The target is a DUF3168 domain-containing protein from Pectobacterium.

Target sequence: MTETDIYPLISDLSGGNVYPYIIPLNAEGEPAISPPWVVFSFVSQPSADVLCGPAETTSSVQFDVYAKTIAQAREICAEVIAALSPLAPGNQMLTQGHDTESSLYRCTAELQFID

Starting nanobody, numbered sequentially along the chain: QVQLQESGGGLVQAGGSLRLSCAASGNTSSILFMGWYRQAPGKERELVASIYDLGLPIYADSVKGRFTISRDNAKNTVYLQMNSLKPEDTAVYYCAAITYSVVYSSGSYYVPYQYWGQGTQVTVSS

Every structure and every judgment of binding here comes from computation, not experiment.

The first mutant combines Tyr52→Phe, Val111→Tyr and Pro112→Ser, and is a far poorer predicted binder than the starting nanobody, which remains the working design. In CDR2, Tyr52 lies against target Tyr19, Pro20 and Pro24 and hydrogen-bonds to the backbone of target Ile22. In CDR3, Pro112 rests on target Ile22 and Leu25, while Val111 only grazes Ile22. Losing the tyrosine hydroxyl may matter, but the mutant has no reliable pose in which to check.

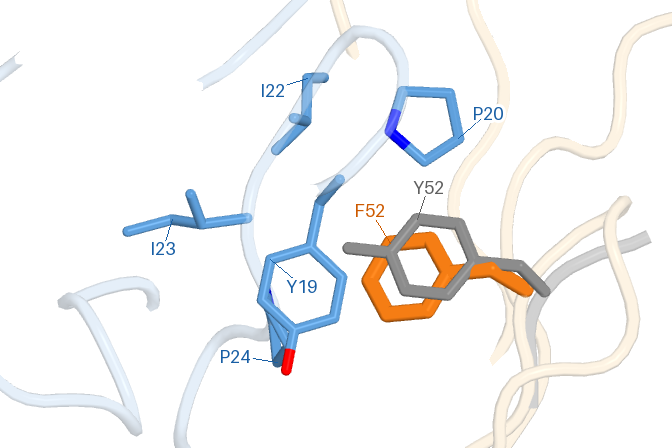
Tyr52→Phe overlaid on the earlier pose, with the old side chain gray, the new one orange, and target residues including Tyr19 and Ile22 blue. Throughout, dashed lines are the polar contacts of just the one model drawn; the text goes by what most predictions agree on, which may be fewer bonds.

Leu32→Asp, Tyr100→Phe and Gly107→Ser also give a much poorer predicted binder, which cannot be placed with confidence. Leu32 in CDR1 touches target Tyr21 and Ile22; in CDR3, Tyr100 meets that same isoleucine and Gly107 has no steady partner. A carboxylate against this nonpolar patch is a plausible culprit.

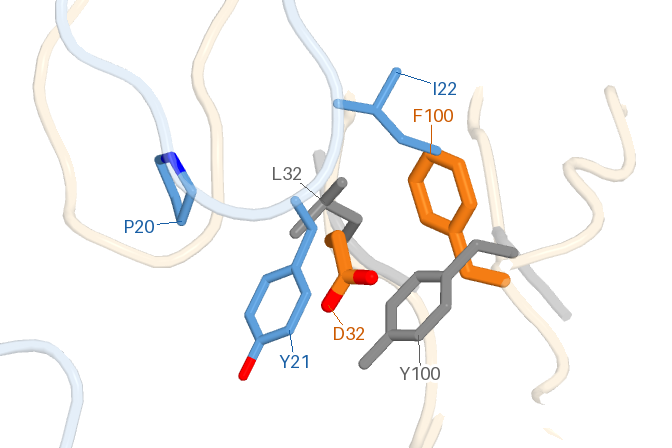
Leu32→Asp and Tyr100→Phe on the earlier pose, beside target Tyr21 and Ile22.

With Phe33→Gly, Ser50→His and Tyr52→Ser, the nanobody is expected to be a far weaker binder. Phe33 in CDR1 normally covers target Ile23 and Pro24, and Ser50 in CDR2 just brushes that proline. No dependable pose emerges, perhaps because one target loop loses two aromatic partners.

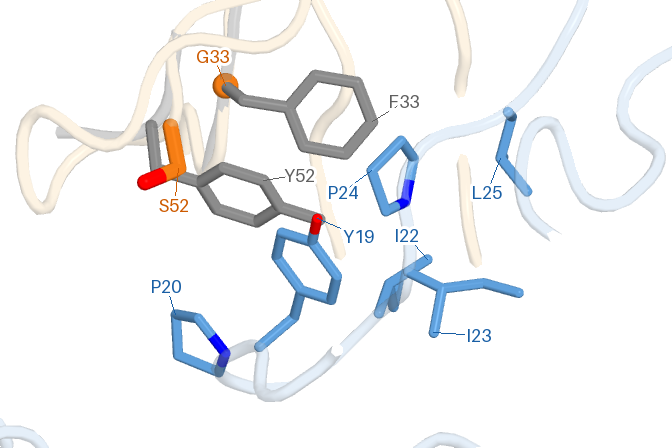
Tyr52→Ser and Phe33→Gly on the earlier pose, near target Ile22, Ile23 and Pro24.

Leu32→Pro, Tyr52→Asp and Thr99→Tyr make a far poorer predicted binder. Two side chains that meet the target loop are replaced, and a bulky ring arrives where Thr99 of CDR3 scarcely reaches target Ile22. The placement is uncertain, and these effects cannot be separated.

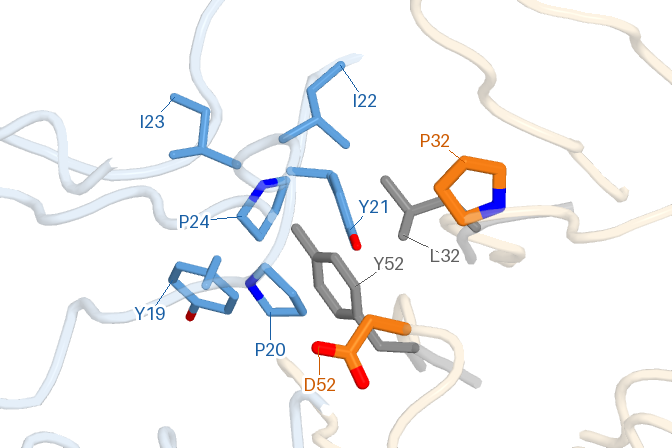
Tyr52→Asp and Leu32→Pro, with target Tyr19 through Pro24.

The mutant carrying Leu54→Phe, Leu56→Ser and Ile58→Val is expected to be a much weaker binder. In the working design's CDR2, Leu54 contacts target Glu3 and Pro20, Leu56 meets Tyr7 on a target helix, and Ile58 touches target Tyr19 and Pro24. Reshaping this whole aliphatic surface may spoil the fit, though the new contacts are unresolved.

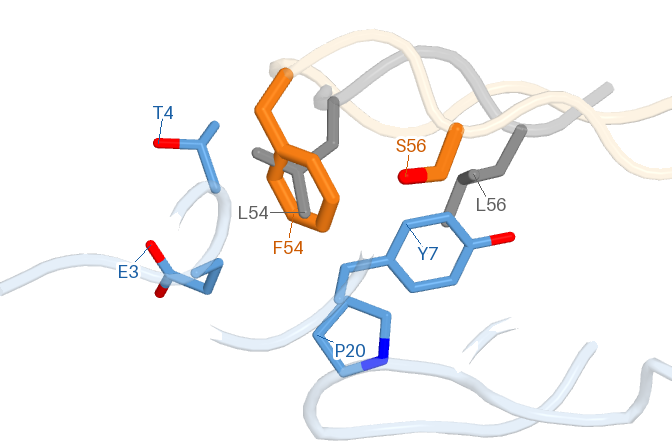
Leu54→Phe and Leu56→Ser, with target Glu3, Thr4, Tyr7 and Pro20.

Ile58→Val with Tyr110→Phe is a poorer predicted binder. Val58 keeps the isoleucine's partners. In CDR3, Tyr110 lies on target Tyr21, Ile22 and Ser41 and hydrogen-bonds to the backbone of target Phe42; Phe110 lacks that hydroxyl and moves to target Pro31 as the pose shifts. Binder Phe33 and Tyr52 trade packing against target Pro24 for Ile22, which binder Pro112 leaves. The lost bond may help anchor the original pose.

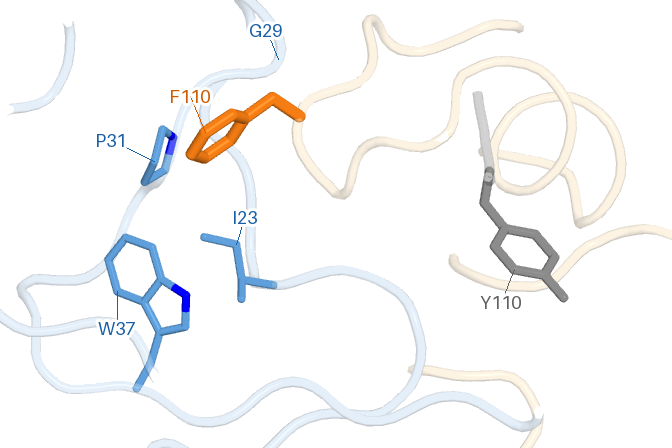
Tyr110→Phe with the old binder overlaid on the new pose, near target Ile23, Pro31 and Trp37.

Combining Leu32→Gln, Tyr52→Leu and Pro112→Ser yields a far poorer predicted binder with no settled pose. All three original residues contact target Ile22. Two become polar and the other loses its hydrogen-bonding side chain, which probably leaves that isoleucine poorly accommodated.

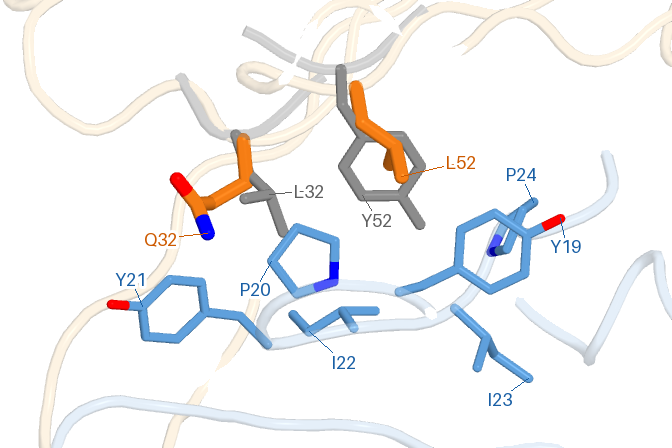
Tyr52→Leu and Leu32→Gln on the earlier pose, with target Tyr19 through Pro24.

After Tyr52→Gly, Leu56→Ile and Ser108→Pro, the nanobody is expected to be a far weaker binder. Ser108 in CDR3 touches target Val43, and its backbone hydrogen-bonds to target Gln62. Proline could distort that backbone while glycine removes the ring at 52, though the resulting pose is unclear.

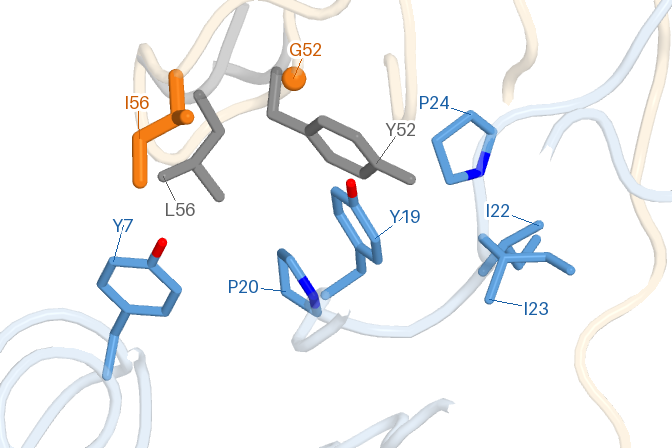
Tyr52→Gly and Leu56→Ile on the earlier pose, near target Tyr7, Tyr19 and Ile22.

Tyr52→Trp, Leu54→Ile and Pro112→Asp produce a much poorer predicted binder, again without a trustworthy placement. Tryptophan may not reproduce the tyrosine's hydrogen-bond geometry, and aspartate would bring charge to the nonpolar target Ile22 and Leu25.

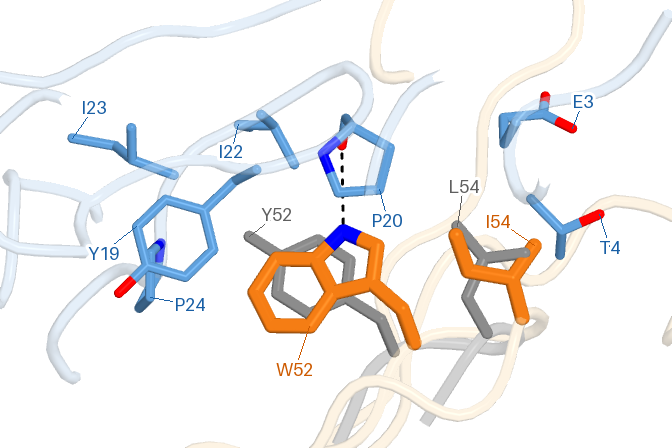
Tyr52→Trp and Leu54→Ile, with target Glu3, Tyr19, Pro20 and Ile22.

The Thr99→Val and Tyr110→Arg mutant is a far poorer predicted binder. Its contacts cannot be assigned, but Thr99 is marginal to begin with, so suspicion falls on replacing the ring against target Tyr21 and Ile22 with a flexible, charged chain.

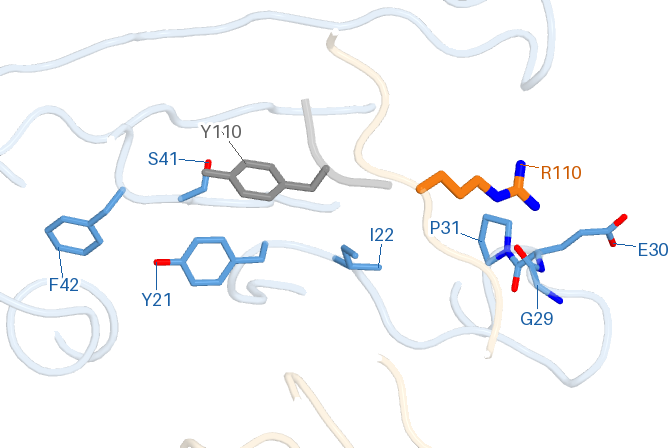
Tyr110→Arg on the earlier pose, near target Tyr21, Ile22, Ser41 and Phe42.

With Phe33→His, Leu56→Phe and Ser108→Gly, a much weaker binder is expected. The substitutions put a more polar ring by target Ile23, add bulk by target Tyr7 and probably loosen CDR3. Any could contribute, and the pose is too doubtful to say which.

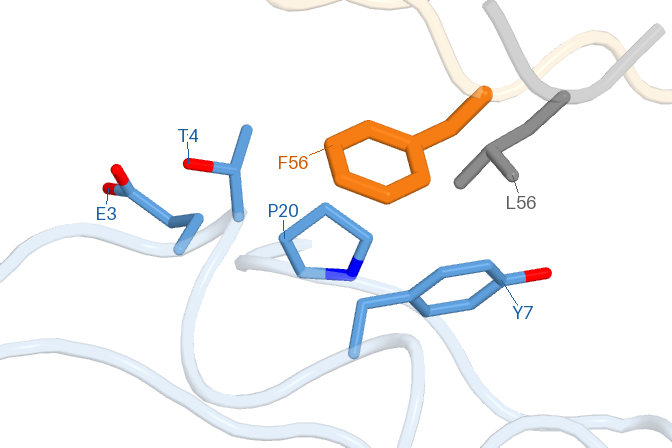
Leu56→Phe, with target Glu3, Thr4, Tyr7 and Pro20.

Leu32→Ile and Tyr52→Phe together give a far poorer predicted binder that finds no clear pose. Only a side-chain branch point and a hydroxyl change, which suggests that the site around target Ile22 is exacting about shape, hydrogen bonding or both.

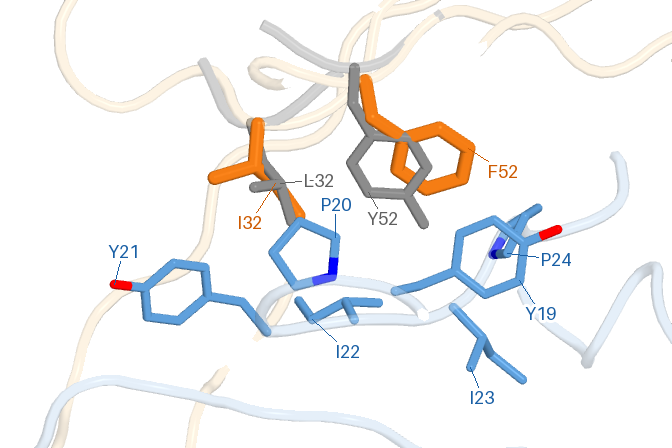
Tyr52→Phe and Leu32→Ile on the earlier pose, with target Tyr19 through Pro24.

The mutant with Leu54→Met, Ile58→Val and Tyr110→Phe is a better predicted binder and becomes the working design. Met54 keeps target Glu3 and Pro20 and also reaches Thr4 and Tyr7 on the helix. Val58 holds its contacts, and Phe110 stays on target Tyr21, Ile22 and Ser41 without the hydrogen bond, although binder Phe33 and Tyr52 loosen from target Pro24. Since the other two substitutions fare worse without it, methionine makes the difference here, probably because its long, unbranched chain can settle along the helix.

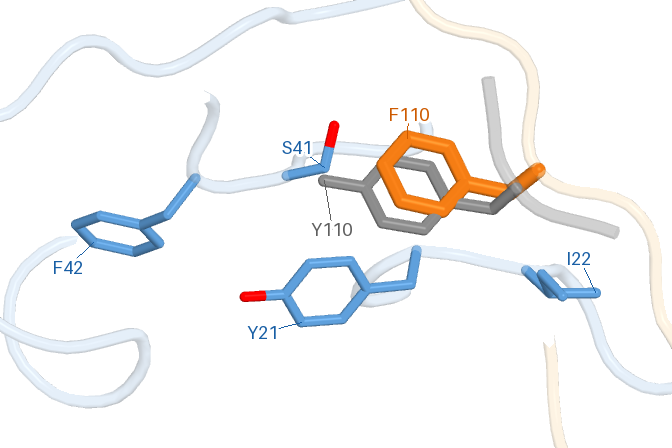
Tyr110→Phe, with target Tyr21, Ile22, Ser41 and Phe42.

Adding Ser30→Asn and Val103→Met gives what is expected to be a stronger binder, and both are carried forward. Neither position touches the target steadily, before or after, so the contacts do not explain the gain.

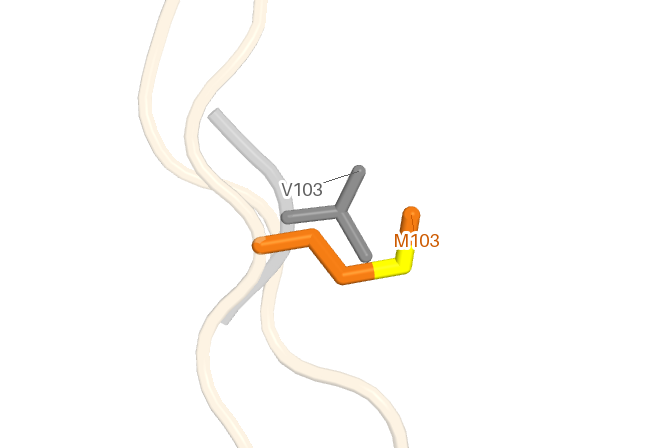
Val103→Met, with no target residue close enough to draw.

Ser108→Tyr and Pro112→Ile make a far poorer predicted binder than this working design. Tyr108 still meets target Val43 but loses the backbone hydrogen bond to target Gln62. Ile112 keeps target Ile22 and gives up Leu25, while binder Phe110 leaves Ile22 and binder Phe33 gains it. The larger side chains may disturb how CDR3 lies on the target.

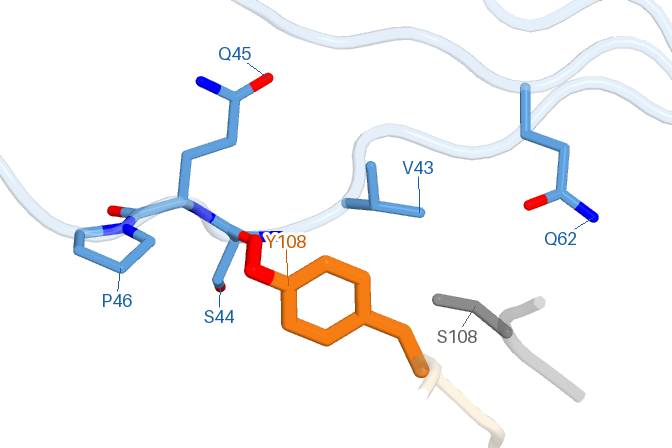
Ser108→Tyr, with target Val43 through Pro46 and Gln62.

Phe33→Leu, Val102→Tyr and the reversion Met103→Val yield a better predicted binder, which becomes the working design. Leu33 sits against target Ile22, where Phe33 by now only skims the loop. Val103 also reaches Ile22, while position 102 still has no steady partner. The pose shifts: binder Tyr100 and Tyr104 gain target Tyr21, and Tyr104 hydrogen-bonds to the backbone of target Phe42. In exchange, binder Ser108 loses target Val43 and Gln62, and binder Phe110 leaves Tyr21. The gain may come from this repacking, but no single substitution can be credited.

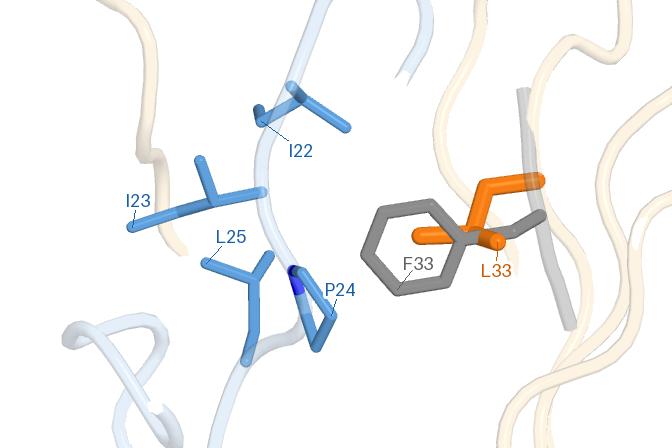
Phe33→Leu, with target Ile22 through Leu25.

With Leu56→Ile and Ser108→Ala, predicted binding is essentially unchanged, and neither is kept. Ile56 retains target Tyr7 and Tyr19 and adds Pro20, while Ala108, like the serine, only grazes target Tyr21 and Ile22. Binder Phe110 gains target Ile23 and binder Val111 forms a backbone hydrogen bond with target Gly29, to no evident benefit.

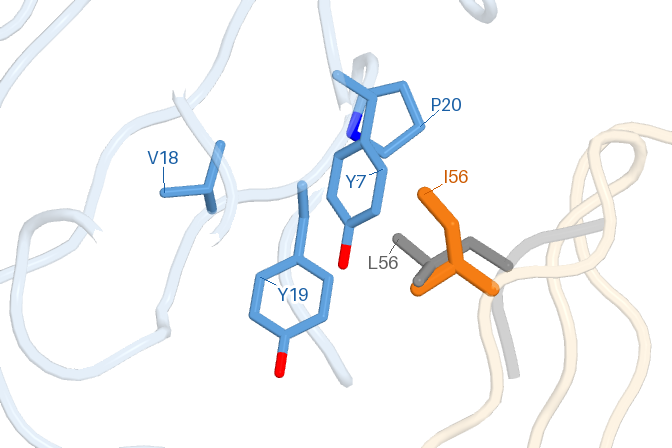
Leu56→Ile, with target Tyr7, Val18, Tyr19 and Pro20.

The best design overall carries Ser30→Asn, Phe33→Leu, Leu54→Met, Ile58→Val, Val102→Tyr and Tyr110→Phe. It is a far better predicted binder than the start, with a confidently modelled interface.

Final sequence: QVQLQESGGGLVQAGGSLRLSCAASGNTSNILLMGWYRQAPGKERELVASIYDMGLPVYADSVKGRFTISRDNAKNTVYLQMNSLKPEDTAVYYCAAITYSYVYSSGSYFVPYQYWGQGTQVTVSS

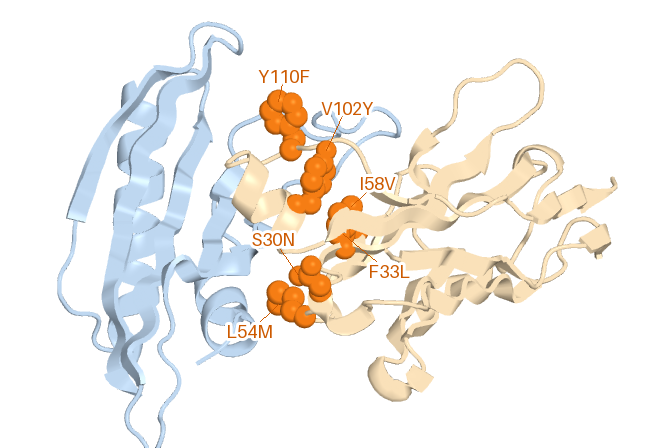
The final complex, with the target pale blue, the binder pale orange and the side chains that differ from the start as orange spheres.

For this target, the predictions favor a binder that surrounds target Tyr19 through Leu25, especially Tyr21 and Ile22, with aliphatic and aromatic side chains. Binder Leu32, Leu33, Ile98 and Val103 enclose the isoleucine, while binder Tyr100 and Tyr104 meet Tyr21. Hydrogen bonds go to the target's backbone: from binder Tyr52 to Ile22, Tyr109 to Ile23, framework Tyr37 to Leu25, and Tyr104 to Phe42. Binder Tyr109 also covers target Trp37, Val39 and Tyr66, and binder Phe110 ends up on target Pro31. In CDR2, they favor methionine at 54 against the helix and aliphatic residues at 56 and 58.

The predictions also favor keeping binder Tyr52, Leu32 and Pro112, since every mutant that replaces one fares far worse, although always alongside other substitutions. With the same caveat, they argue against putting charge at 32, 110 or 112, or stripping away the side chains that cover the target's nonpolar loop.